Mutations in a minibinder against an Enterobacterales heme-binding protein

Target, a heme-binding protein from Enterobacterales: MKRIISCAILFSSMLSFTSTASGILTEKNLSLELADKLAQSAIQACSANNYNVAVTVVDRAGIPLVIKRMDNAGPHTVEASQMKAFTALTTKNPTENVMKNAQANAGAANLRDIPGFLLLAGGVPVKSGEEVVGAIGVGGAPGGHLDQQCALTALEKVLTK

Starting minibinder: MVILKRRGKREPLPDVPDDEDAVRRYMKSRGWSELAKQKDEDGKESLYFDNDDDEVIKAYFED

Co-folded model of the target and the binder:
């Protein structure tokens, strides 16, 4: 009666594949799919209040992923939405807060002079953990706080883990 | 009454006092950071918070 030799397979410990090197960075970035959902949701939020806007969503590098202009949005709204998104990304703050800080503090007042900055409400950063991975900017509502309302509504509705 | 709204769904918080600073303390104790304060269409203020799980939540007041 021949005994079958059981070959025991030893499981090696699985190595964790996390790589951070001083020469090569690993960074989170906003996807096109999420950017498109955010832009569409912000348009819908603004449209529900009869605001005609442009919406820009930028990635972590400030490069536009999505630009959407509603049919009746004014000619300046595209550039305003891009500048608000860029400002929110770079400062890592809602542009309303950047505007108020520049108005209240002489040391911040000249932020308005940085090329590509627009110190008007309507830009909001998109975060993942502590990392700003993109931003959304809205232009064309009858005030920057209403532009910001559209952006915040979109973030509340669309962002999920 | 304090209401939280997340992904379009409401959650009442009847035990949180009906003021902004109470909401800020409650949300901070649960790992939320203030993102923005917003005046809504009805003229009332709402607060927006984010967390480390890529979520945004609205807090507002309802009578």
């Amino acid at each position: 009666m021949k005994r079958i030799i059981s070959c025991a397979i030893l499981f090696s410990s699985m190595l964790s594949f996390t790589s951070t090197a001083s020469g090569i960075l690993t960074e989170k970035n906003l996807s096109l799919e999420l950017a498109d959902k955010l832009a569409q949701s912000a348009i819908q939020a603004c449209s529900a209040n009869n605001y005609n806007v442009a919406v820009t969503v930028v990635d972590r590098a400030g490069i536009p992923l999505v630009i959407k202009r509603m049919d009746n949005a004014g000619p300046h709204t595209v550039e305003a939405s891009q500048m608000k998104a860029f400002t929110a990304l770079t400062t890592k703050n809602p542009t309303e807060n950047v505007m108020k800080n520049a108005q209240a503090n002489a040391g911040a007042a000249n932020l308005r002079d940085i090329p590509g900055f627009l110190l008007l409400a309507g830009g909001v950063p998109v975060k993942s953990g502590e990392e700003v991975v993109g931003a959304i900017g809205v232009g064309g509502a009858p005030g920057g706080h209403l532009d910001q309302q559209c952006a915040l509504t979109a973030l509340e509705k669309v962002l999920t883990k | 009454m304090v209401i939280l709204k997340r992904r379009g769904k409401r959650e009442p918080l009847p035990d949180v006092p009906d003021d902004e600073d109470a909401v800020r303390r409650y949300m901070k104790s649960r790992g939320w950071s203030e993102l923005a304060k917003q005046k809504d269409e009805d003229g009332k203020e709402s607060l927006y918070f984010d967390n480390d799980d890529d979520e945004v939540i609205k807090a507002y007041f309802e009578d």

The site on the target comprised a helix (H145 to K157), the tail following it (L159 to K161), and a neighboring strand and loop (V124 to G129). The structures and binding effects described here are plausible, but all were computed and none measured. Each variant was compared with the baseline, the best design up to that point. Residues belong to the binder unless labeled as the target's.

The R7I/D52N variant, built from the starting design, was predicted to be the weaker binder. Loop residue R7 had hydrogen-bonded to target E156 and T160, while D52 lay against target G129, near the like charge of target E130. Any relief of that repulsion apparently did not suffice, but the variant could not be placed reliably, and neither mutation could be singled out.

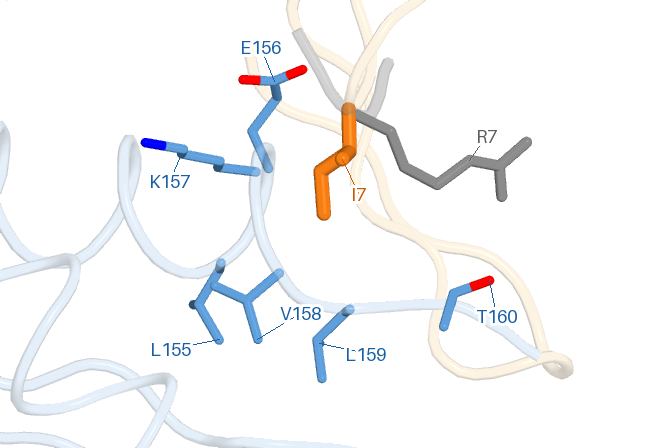
R7I overlaid on the baseline pose near target E156 and T160, with the old side chain gray, the new one orange and target residues blue. Each close-up shows one of several predicted models, with close polar atoms joined by dashes; only those that persist from model to model count as bonds in the text.

According to the model, V56E probably impaired recognition of the target. V56, in strand 5, had rested against target L155, E156 and L159. No dependable pose emerged, but a carboxylate would presumably fit poorly beside two leucines and another acid.

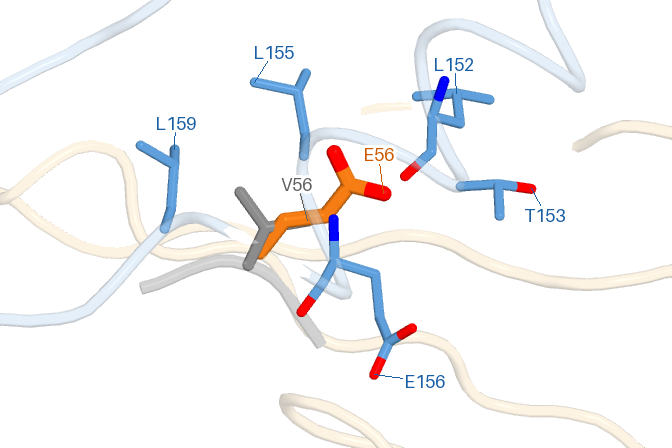
V56E overlaid on the baseline pose near target L155, E156 and L159.

The computed effect of Q38Y on binding was unfavorable. From strand 3, Q38 had hydrogen-bonded to target Q148 and the backbone of target H145, while lying against target Q149 and L152. The variant's placement was uncertain, though a rigid, bulky ring seemed unlikely to reproduce both bonds of the flexible glutamine.

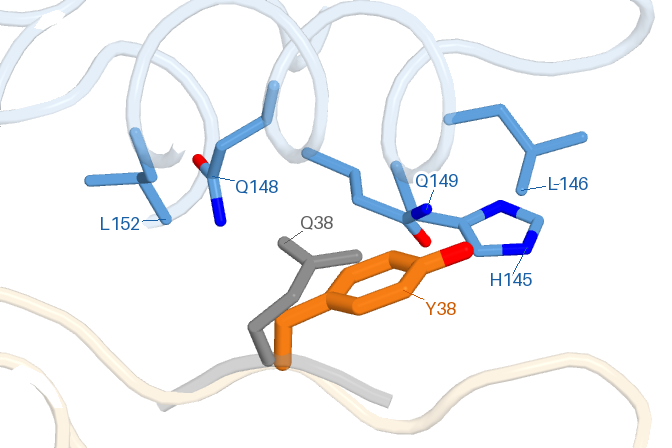
Q38Y overlaid on the baseline pose near target H145, Q148, Q149 and L152.

Introducing R6Q and D54S gave a far stronger predicted binder, which became the baseline. Position 6, in strand 1, kept its backbone hydrogen bond to target E156. In strand 5, S54 still bonded to target S128 but exchanged a bond to the backbone of target G129 for one to that of target K127. Nearby, D52 gained a backbone bond to target G129 and E55 settled against target T160 and K161, while E41 lost its bond to target N49. A small, neutral hydroxyl may have let the chains fit more closely, although neither mutation was tested alone.

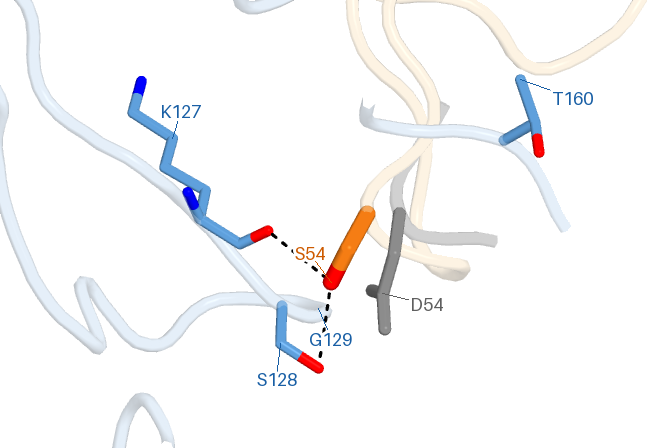
D54S with target K127, S128 and G129.

In the model, E55Q probably weakened recognition. This strand 5 residue stayed against target T160 but lost contact with target K161, and the salt bridge from D53 to that lysine disappeared. The negative charge at position 55 may have helped hold the target's terminal lysine in place.

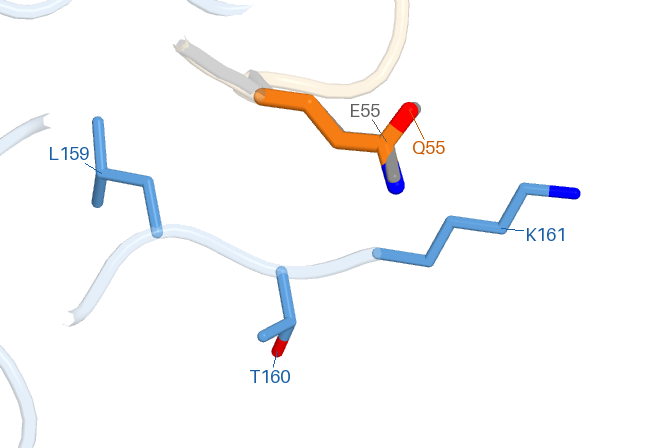
E55Q with target L159, T160 and K161.

For K5R with K37H, the predicted effect was unfavorable. K5, in strand 1, had only grazed target E156, whereas R5 formed a salt bridge with it. Position 37 remained at the fringe of target E96 and Q148, and E41 lost a backbone hydrogen bond to target Q149. These mixed changes did not clearly explain the decline.

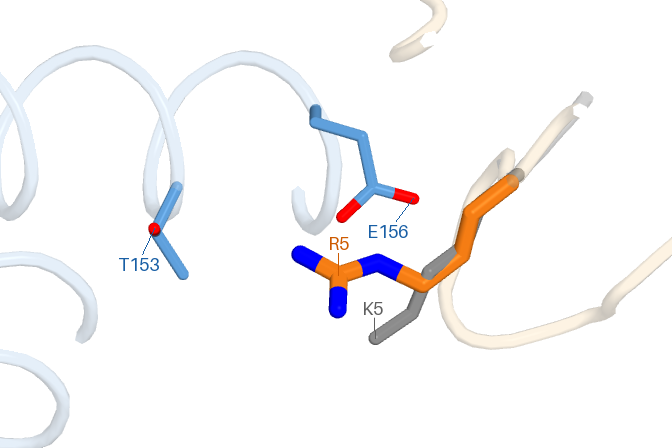
K5R with target T153 and E156.

The L35Y variant was modeled as a far weaker binder than the baseline. L35, in strand 3, had sat against target V124 and L152. Tyrosine kept both, reached target K127 and L155, and hydrogen-bonded to the backbone of target P125. D50 also gained a salt bridge to target K127, but D52 lost its backbone bond and packing with target G129. The larger ring may have wedged the neighboring loops apart despite its added contacts.

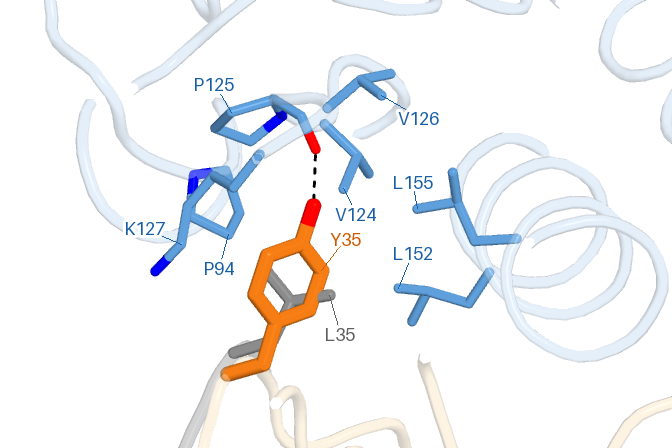
L35Y with target V124, P125, K127, L152 and L155.

By the model's account, D52Q probably left recognition intact, and it was not carried forward. Glutamine preserved this loop's contacts with target G129 and added a hydrogen bond to target E130. Such a bond may be worth little where water can compete for both partners.

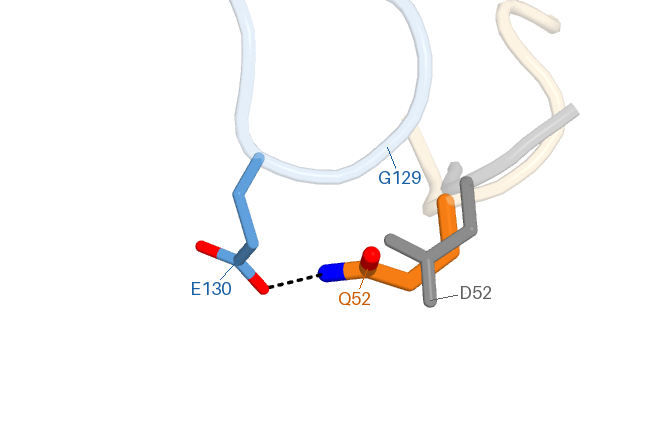
D52Q with target G129 and E130.

E41L had an unfavorable computed effect on binding. Loop residue E41 had hydrogen-bonded to target Y51 and, through its backbone, to target Q149. Leucine made neither bond and only brushed target N49, Y51 and L146, suggesting that it gave up polar contacts without finding useful hydrophobic packing.

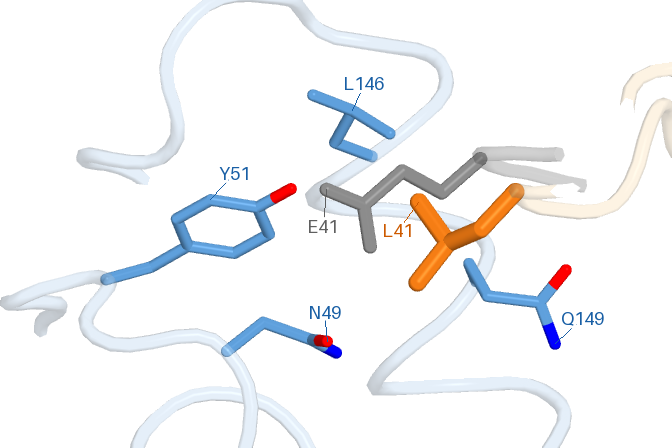
E41L with target N49, Y51, L146 and Q149.

Built from the same baseline, the Q6Y/E41K variant was predicted to bind far more weakly. Q6 had bonded to target E156 through its backbone, and E41 to target Y51 and Q149. Added bulk in strand 1 or the reversed charge in the loop could have been responsible, but no trustworthy structure was available to distinguish them.

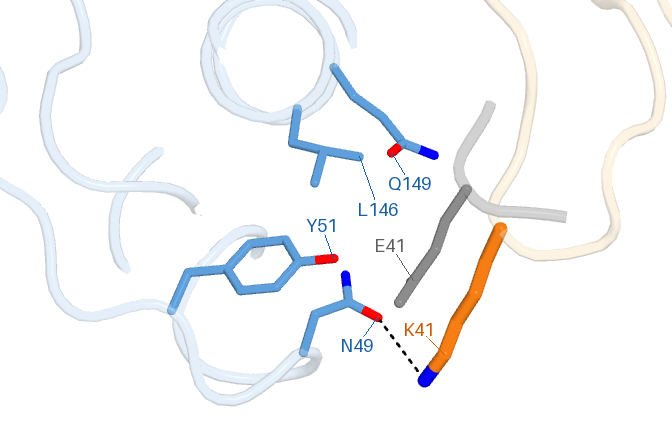
E41K with target N49, Y51, L146 and Q149.

The model indicated that G8R with V56S probably impaired recognition severely. The backbone of G8 had bonded to target E156, and V56 had lain against target L155 and E156. The variant's pose was unresolved. Replacing glycine may have strained its loop, and serine would offer less nonpolar surface than valine, but the two effects were not separated.

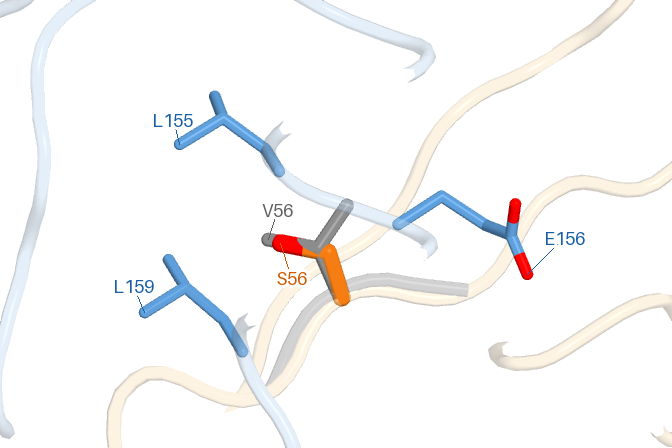
V56S overlaid on the baseline pose near target L155, E156 and L159.

The predicted effect of N51T was unfavorable. Neither residue at this strand 4 position touched the target consistently, so the cause was probably indirect. Contacts from R7 to target T160, E41 to target Q149 and D52 to target G129 were lost or reduced, while K5, L35 and D50 gained others, leaving no clear explanation.

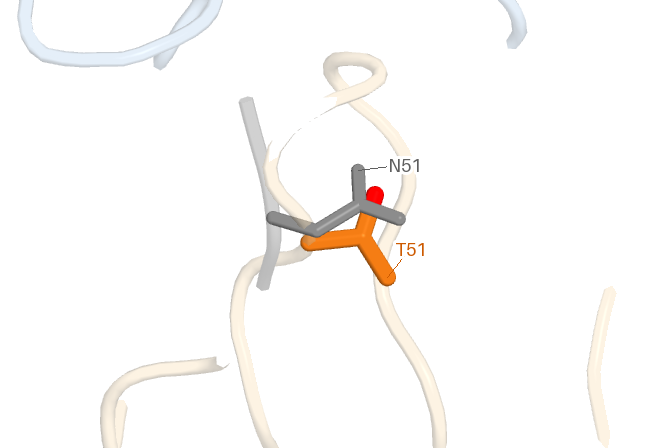
N51T, with no target residue close enough to be drawn.

The R7N variant was the stronger predicted binder and replaced the baseline. Asparagine retained the loop's backbone bonds to target E156 and its packing against target T160. Neighboring Q6 gained contact with target T160 and a bond to the backbone of target L159, although D53 released target K161 and E41 lost its bond to target Q149. The shorter, uncharged side chain may have seated the loop better against the target's tail.

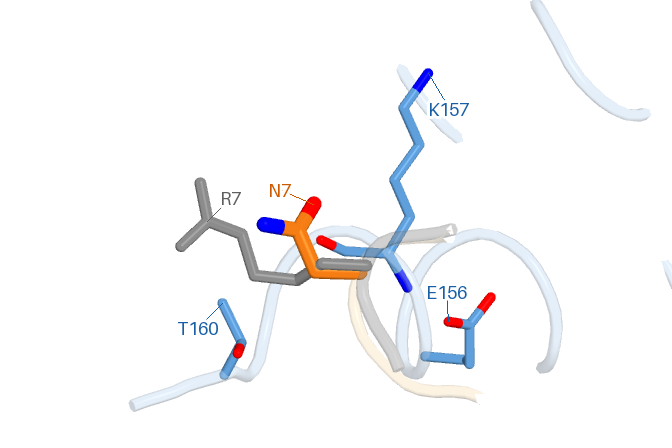
R7N with target E156, K157 and T160.

Per the model, K37R with D50T probably enhanced recognition, and both were carried forward. Before and after, position 37 merely skirted target E96 and Q148, as position 50 did target K127. Elsewhere, Y48 gained a hydrogen bond to target Q149, N51 took over the backbone pairing with target G129, and the D52 backbone bonded instead to target S128. Q6 lost its bond to target L159. The benefit may have come from an adjustment of strands 3 and 4, and could not be assigned to either mutation.

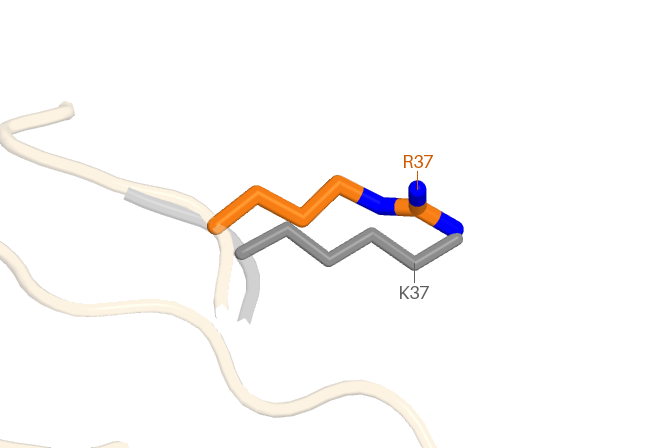
K37R, with no target residue near enough to be shown.

The computed effect of Y48A on binding was strongly unfavorable. In strand 4, alanine still touched target L152 but could not hydrogen-bond to target Q149. New contacts from R37 to target Q148 and K58 to target E156 did not compensate. Tyrosine probably suited this helix by offering both a broad ring for the leucine and a hydroxyl for the glutamine.

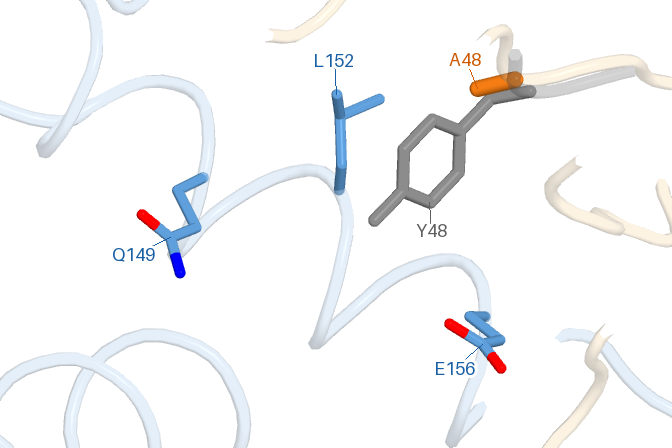
Y48A with target Q149, L152 and E156.

The K5S variant was predicted to bind neither more strongly nor more weakly than the baseline, and was not retained. Serine turned a marginal contact with target E156 into a hydrogen bond, and N7 reached target K157, but G8 lost its backbone bond to target E156. The gains and the loss may have canceled.

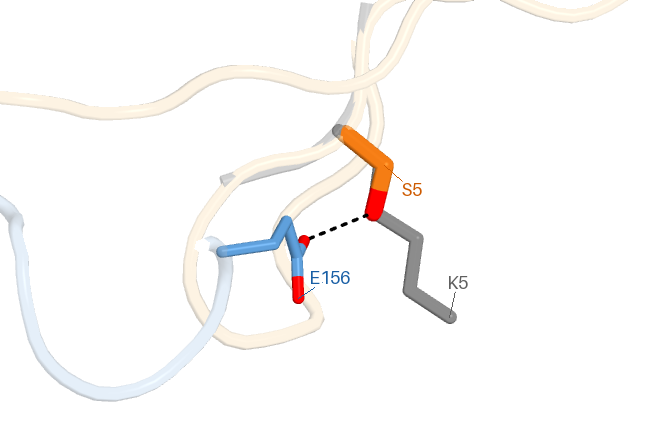
K5S with target E156.

The best design overall carried R6Q, R7N, K37R, D50T and D54S. Its interface was modeled with confidence, and it was predicted to bind far better than the starting design.

Final minibinder: MVILKQNGKREPLPDVPDDEDAVRRYMKSRGWSELARQKDEDGKESLYFTNDDSEVIKAYFED

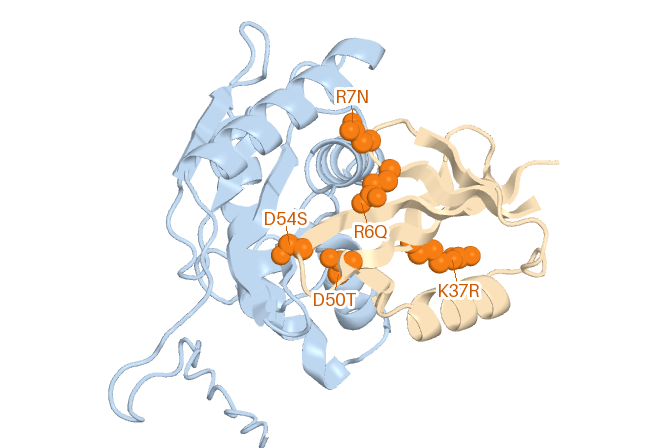
The final complex, with the target pale blue, the binder pale orange and side chains that differ from the start as orange spheres.

Taken together, the predictions favored covering the target's nonpolar patch (V124, L152, L155 and L159) with compact hydrophobic side chains at L35, A36 and V56, beside hydrogen bonds from Q38 and Y48 to the target helix. Backbone bonds secured the edges, from positions 6 to 8 to target E156 and from positions 51 and 52 to target G129 and S128. Neutral polar residues were favored around these edges, namely N7 and, as a pair, Q6 and S54. T50 was favored together with R37, and glutamate was preferred to the replacements tried at positions 41 and 55. The predictions argued against tyrosine at 35 or 38, an acid at 56, threonine at 51 and truncation of Y48. Extra side-chain bonds at positions 5 and 52 came with no predicted gain, so added contacts alone were a poor guide to a better design.